The binder covered a surface of Crassostrea virginica lysozyme 2 made of strands, helices and loops, with several aromatic side chains, exposed backbone groups and a patch of histidines.

Target sequence: SISDQCLRCICEVESGCRAIGCHWDVYSNSCGYFQIKQGYWTDCGSPGHSMESCADNYNCASGCVRSYMDHYIKYNGCADTCESYARMHNGGPNGCKSSHHHATDNYWRLVQAKGCS

Starting minibinder, 93 residues: KRPSYADMSEAEKQKIVEGLVGDPEFRELVEEISELPELDIDEIEELLREAAEESDDEDFAAFYADLAENLAELAKDAESPEDAADALNGILY

At the outset, the binder's first helix lay against target W24, S28, N29, Q38 and G39. Its fourth and fifth helices met target Y27, and its terminal tyrosine sat among target residues including Y40, Y68 and P93. All structures and binding outcomes described here were predicted by computer, not measured. Each variant was built on the parent sequence, meaning the best design up to that point, and its substitutions were carried forward only if it improved on that parent.

## Variant 1

For K13W/Q14N/V21T/I91Y, binding was expected to be far weaker than that of the starting sequence. In the parent, K13 had rested on target W24, Q14 had hydrogen-bonded to the target N29 backbone, V21 had met target Q38 and G39, and I91 had lain against target Y27. The variant could not be placed reliably. Its bulkier aromatics may have crowded the interface, but no single substitution could be blamed.

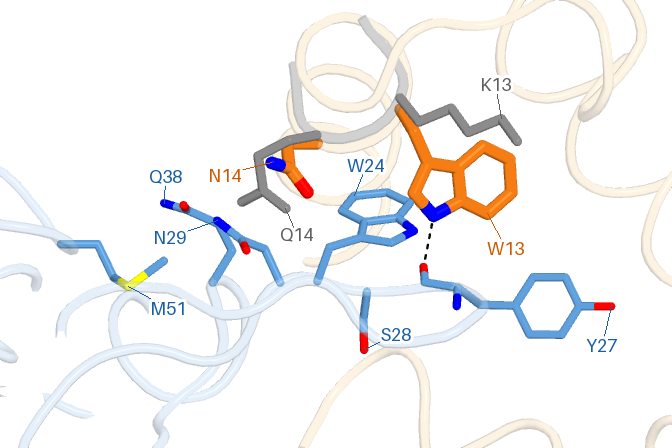
Binder Q14N and K13W near target W24 and N29, with old side chains gray, new ones orange and target residues blue. The close-ups each come from a single predicted structure, whose polar contacts are dashed; the description keeps to bonds found in a majority of the models.

## Variant 2

The predicted interface after E58P/A87V was more stable, and this variant became the parent sequence. Neither position held a steady target contact before or after, so contacts did not explain the gain. An effect on the binder's own fold, through helices 4 and 5, was one possibility.

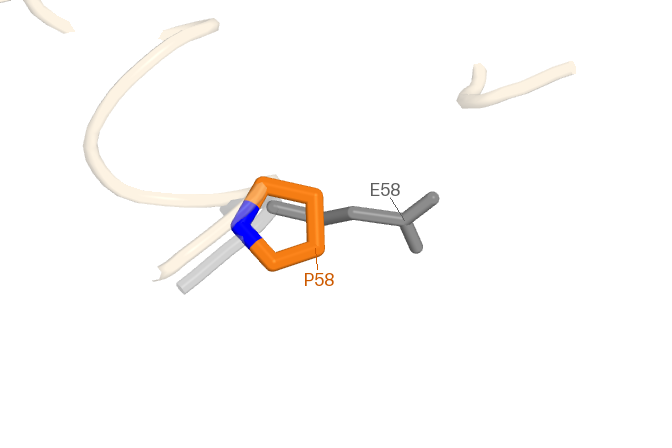
Binder E58P, with no target residue close enough to draw.

## Variant 3

In silico, the affinity of Q14H/N70L/I91Q declined sharply relative to the parent sequence. No dependable complex emerged. Previously, Q14 had bonded to target N29, N70 had grazed target Y27, and I91 had packed against that tyrosine. Polar glutamine probably suited the ring less than isoleucine did, though the other substitutions may have contributed.

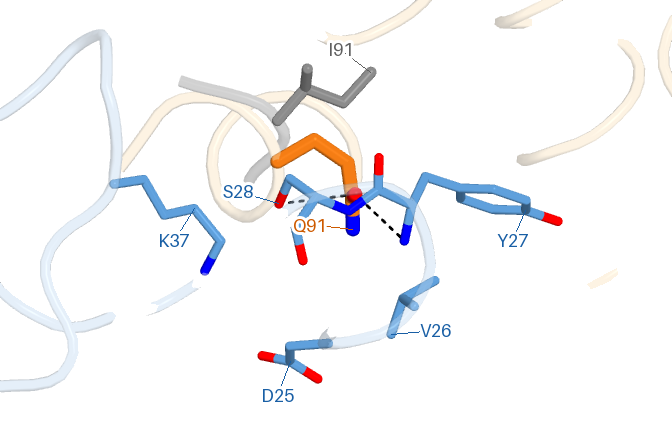
Binder I91Q near target V26, Y27 and S28.

## Variant 4

Compared with the parent sequence, the binder carrying Y5I/K13I/V17Q/D66M showed a large loss of predicted affinity. I5 and I13 preserved packing on target Y27 and W24, respectively. Q17 traded valine's contact with target S28 for a hydrogen bond to the target Y27 backbone, while M66 touched Y27 without aspartate's hydrogen bonds. Burying a polar group at position 17 may have cost more than its new bond repaid.

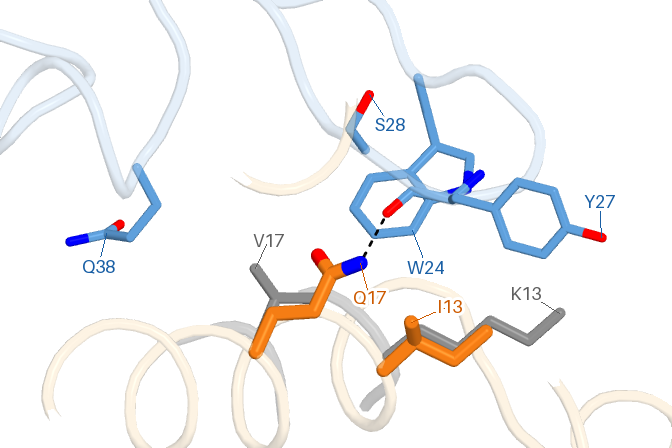
Binder V17Q and K13I near target W24, Y27 and S28.

## Variant 5

The computed affinity conferred by Q14S/Y93L trailed that of the parent sequence. Position 14 moved from target N29 to W24. L93 still met target G39, Y40 and P93, but lost tyrosine's packing on target Y68 and G92 and its hydrogen bonds to target D43 and Y72. Leucine plausibly left this pocket underfilled.

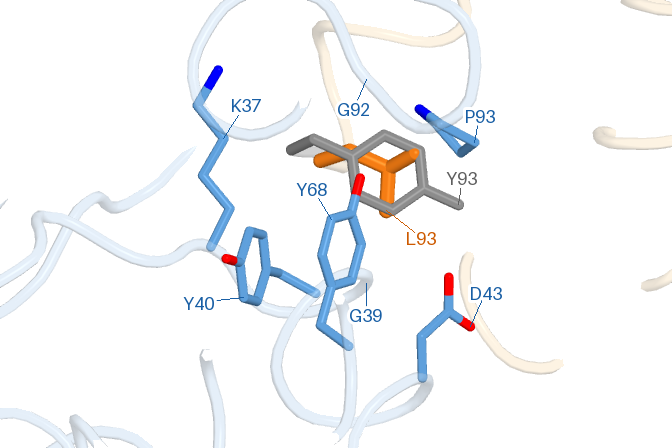
Binder Y93L among target Y40, D43, Y68 and P93.

## Variant 6

In the prediction, E10F/V21L looked like a much worse binder than the parent sequence. E10 had rested on target W24, and V21 on target Q38 and G39, but the variant had no trustworthy placement. Glycine lets a partner approach closely, so the longer leucine may have lacked room, although phenylalanine could also have been responsible.

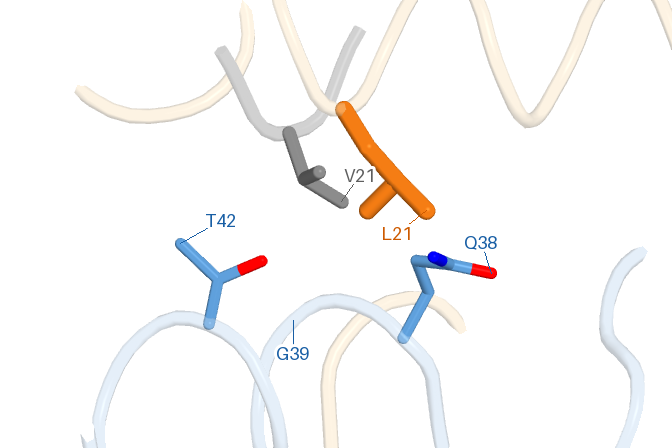
Binder V21L near target Q38, G39 and T42.

## Variant 7

For E10I/E79Q, expected binding was on par with that of the parent sequence. Isoleucine lay against target W24 as glutamate had, suggesting that this contact needed no charge. Position 79 gave up only a marginal contact with target H102.

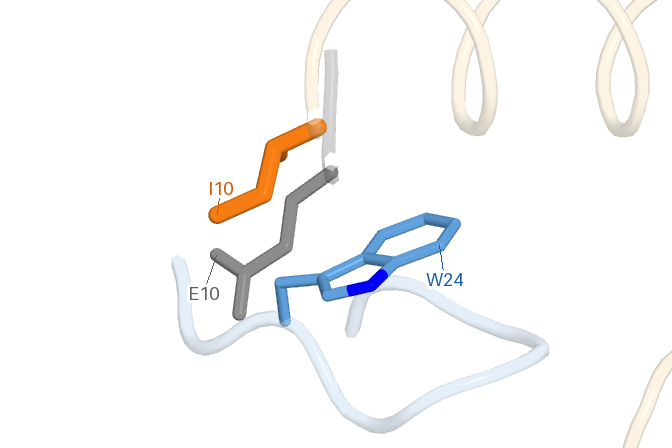
Binder E10I beside target W24.

## Variant 8

The modelled interface after E10L/D66I/I91F was far less stable. Its geometry was too uncertain to read new contacts. Isoleucine could not supply the side-chain hydrogen bond from D66 to target Y27, and phenylalanine added bulk where I91 had met the same ring. These seemed likelier causes than E10L, since position 10 had tolerated a similar side chain.

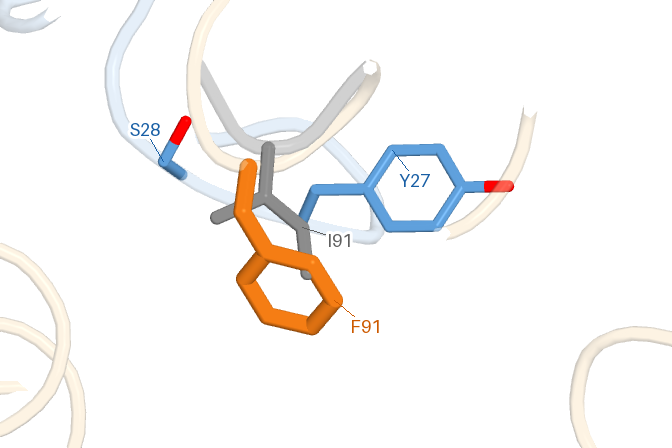
Binder I91F near target Y27 and S28.

## Variant 9

In silico, the affinity of P37L/N89Y roughly matched that of the parent sequence. L37 came just within reach of target S99. Whereas N89 had skimmed target G91 and P93, Y89 packed against P93 and hydrogen-bonded to target N94. The added contacts brought no evident benefit.

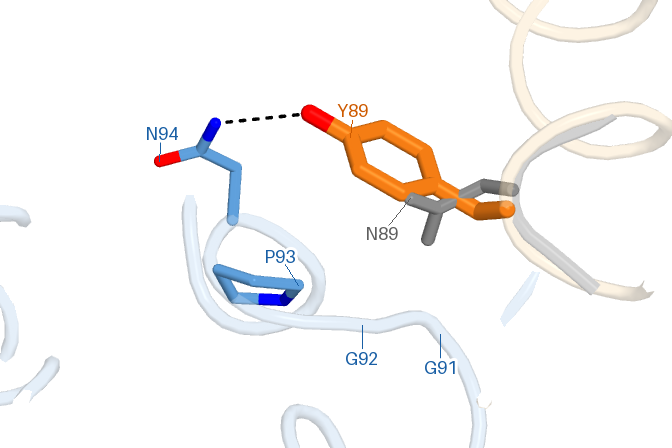
Binder N89Y near target G91, P93 and N94.

## Variant 10

Relative to the parent sequence, the binder carrying P37F/L71I/E79K showed essentially no change in predicted affinity. F37 gained packing on target S99 and H100, I71 stayed off the target, and position 79 brushed target N106 instead of H102. Losses elsewhere, including binder L74 against target Y27, may have offset the new packing.

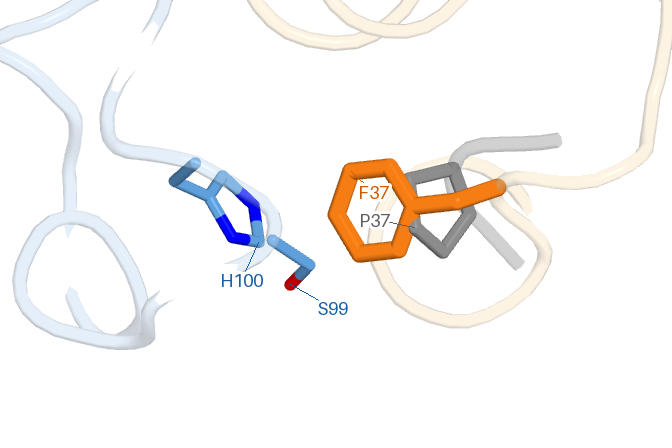
Binder P37F beside target S99 and H100.

## Variant 11

The modelled affinity conferred by G22S/P58E/N89Q about equalled that of the parent sequence. Positions 22 and 58 remained without steady contacts, and Q89 only skimmed the target loop from G91 to P93. Restoring E58 without an apparent penalty hinted that A87V had mattered more in variant 2, though neither variant isolated it.

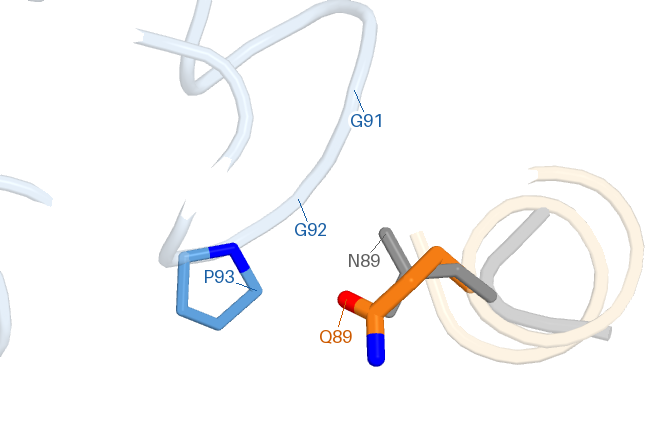
Binder N89Q near target G91, G92 and P93.

## Variant 12

D66N/N89T was predicted to be a better binder and became the parent sequence. N66 retained a hydrogen bond to target Y27 but lost aspartate's packing and backbone bond there, while T89 only grazed target G91 and G92. The contacts offered no clear explanation. A neutral amide is cheaper to take out of water than a carboxylate, which may have helped.

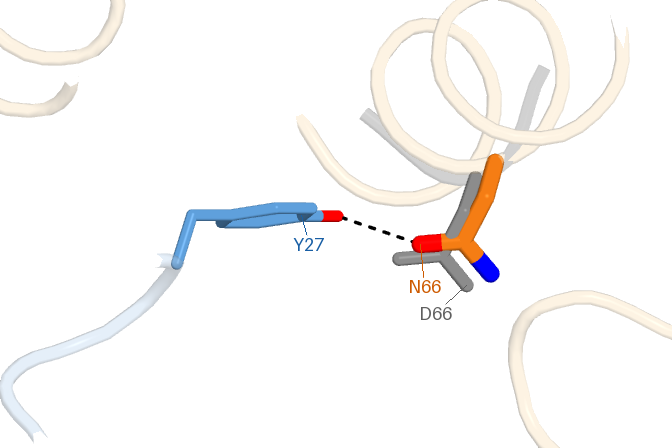
Binder D66N beside target Y27.

## Variant 13

For Y5D/I91T, binding was expected to be weaker than that of the parent sequence. Both positions stopped packing against target Y27, as did binder F63 and L74. T91 kept the backbone hydrogen bond to target S28, which pointed to lost nonpolar cover around the tyrosine as the likelier cause.

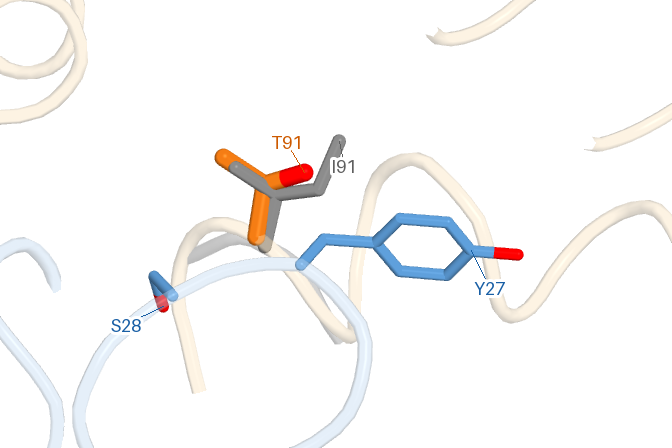
Binder I91T near target Y27 and S28.

## Variant 14

After E28A/S34D/A65E/T89V, the computed interface was more stable, and all four substitutions entered the parent sequence. S34 had scarcely reached target N94 and H100, whereas D34 hydrogen-bonded to both. Positions 28 and 65 made no steady contact, and position 89 remained marginal. Aspartate, longer than serine and a good acceptor for amide and imidazole donors, was a plausible contributor but was never tested alone.

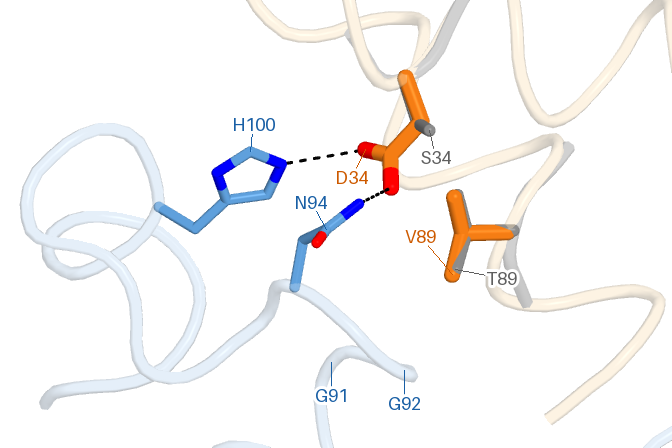
Binder S34D and T89V near target G91, G92, N94 and H100.

## Variant 15

In silico, the affinity of N66W/L92T fell below that of the parent sequence. W66 replaced the hydrogen bond to target Y27 with packing on target V26 and Y27, and contacts near the binder's N terminus shifted. T92 preserved leucine's backbone hydrogen bonds to target G39 and Y40, making the bulky tryptophan the stronger suspect.

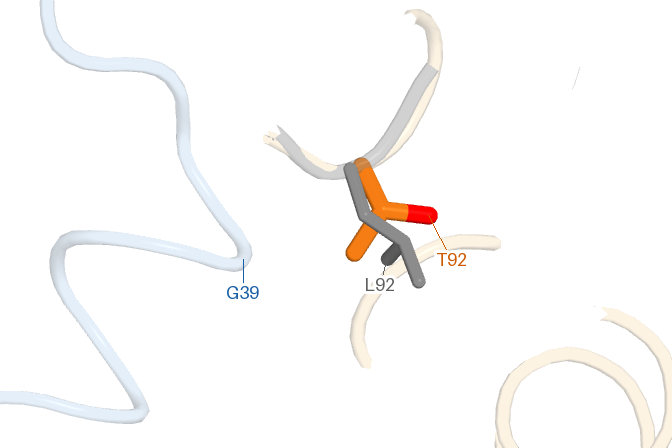
Binder L92T beside target G39.

## Variant 16

Compared with the parent sequence, the binder carrying D83H/Y93F showed little change in computed affinity. H83 lost aspartate's hydrogen bond to target H102. F93 gave up the bonds to target D43 and Y72 but kept most of the packing, including target Y68 and G92. Alongside the leucine in variant 5, this suggested that the ring mattered more than the hydroxyl.

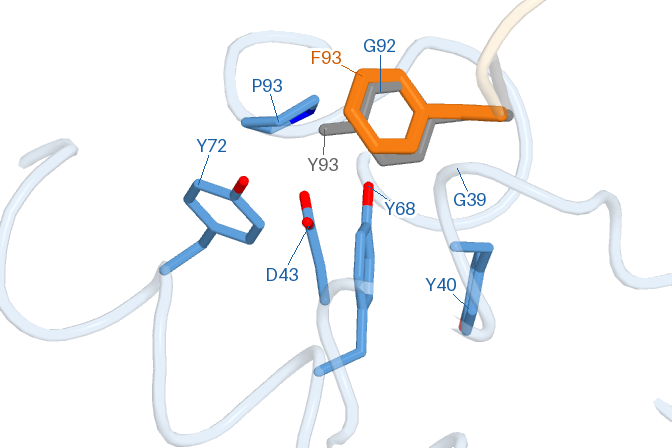
Binder Y93F among target Y40, D43, Y68 and Y72.

## Variant 17

The predicted affinity conferred by Y5A/K13V/L92T was level with that of the parent sequence. A5 no longer reached target Y27, but V13 added a contact there while keeping target W24, perhaps compensating. T92 again held the backbone bonds to target G39 and Y40, supporting the inference that N66W had caused the loss in variant 15.

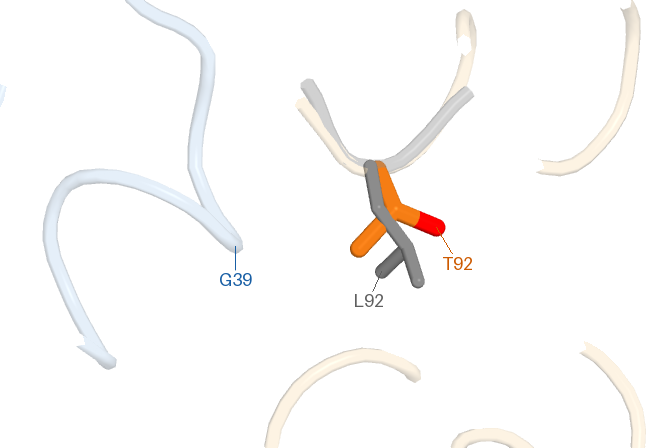
Binder L92T next to target G39.

## Variant 18

As modelled, G22E/I41L/D59N looked like a slightly worse binder than the parent sequence. Unlike glycine, E22 packed against and hydrogen-bonded to target T42, while positions 41 and 59 stayed clear of the target. Binder Q14 and V17 moved from target N29 and S28 toward W24, but similar contact losses had been tolerated before, so the small decline remained unexplained.

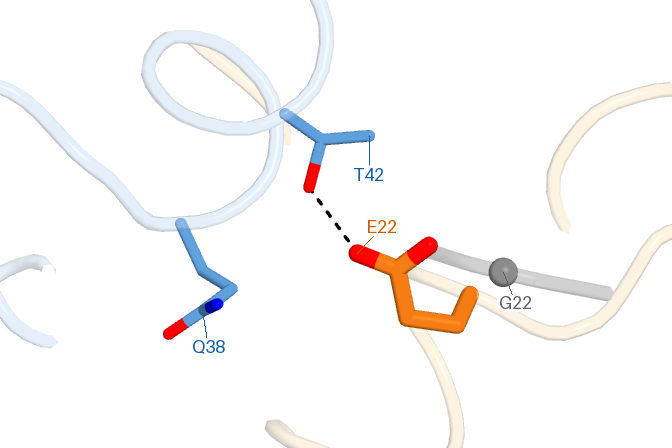
Binder G22E near target Q38 and T42.

## Variant 19

For G19A/N70H/L71I, expected binding was stronger than that of the parent sequence, and all three substitutions were kept. N70 had only brushed target Y27, whereas H70 packed against it and formed a hydrogen bond, a combination well suited to a polar ring. Binder V87 also met this tyrosine, while Y5, N66 and L74 lost their contacts with it. A19 and I71 made no steady contact, although alanine may have stabilized helix 1, so histidine could not take sole credit.

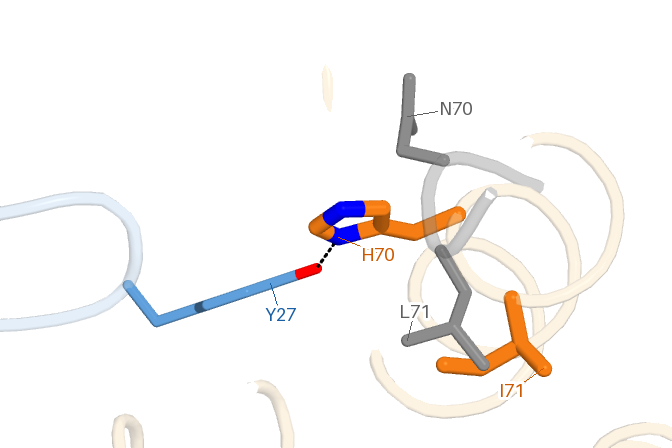
Binder N70H and L71I near target Y27.

## The final design

Variant 19 was the best overall, with far better predicted binding than the starting design. It carried G19A/E28A/S34D/E58P/A65E/D66N/N70H/L71I/A87V/N89V.

Final sequence: KRPSYADMSEAEKQKIVEALVGDPEFRALVEEIDELPELDIDEIEELLREAAEESDDPDFAAFYENLAEHIAELAKDAESPEDAADVLVGILY

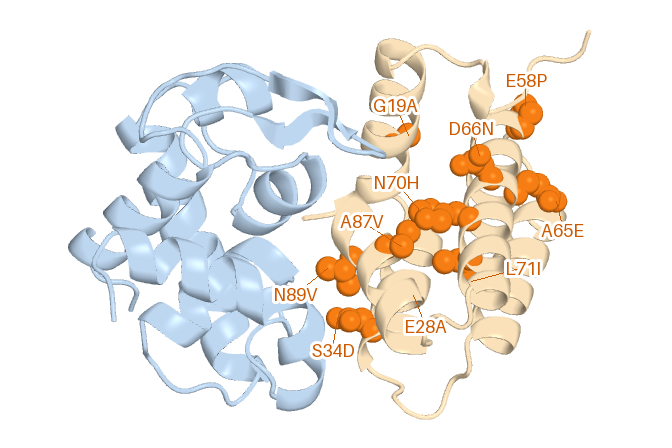
The final complex, with the target pale blue, the binder pale orange and side chains that differ from the start as orange spheres.

The predictions favored a close, mostly nonpolar enclosure for target Y27, supplied by binder F63, L67, V87 and I91, with a hydrogen-bonding partner such as N66 or H70. They also favored an aromatic ring at binder position 93, against target Y40, Y68 and P93. Binder position 92 appeared to work mainly through its backbone bonds to target G39 and Y40. The best design retained compact valines at positions 17 and 21 and a salt bridge from binder R27 to target D43, and it placed an acceptor, D34, beside target N94 and H100.

The predictions argued most consistently against replacing binder I91, since every variant with an aromatic or polar residue there fared worse. Variants with large hydrophobic residues at position 66, or with substitutions at V17 or V21, also lost ground. Extra contacts from positions 22, 37 or 89 brought no clear reward. Because every variant combined substitutions, these preferences remained inferences, but together they favored preserving the fit around target Y27 and the binder's terminal ring over simply enlarging the interface.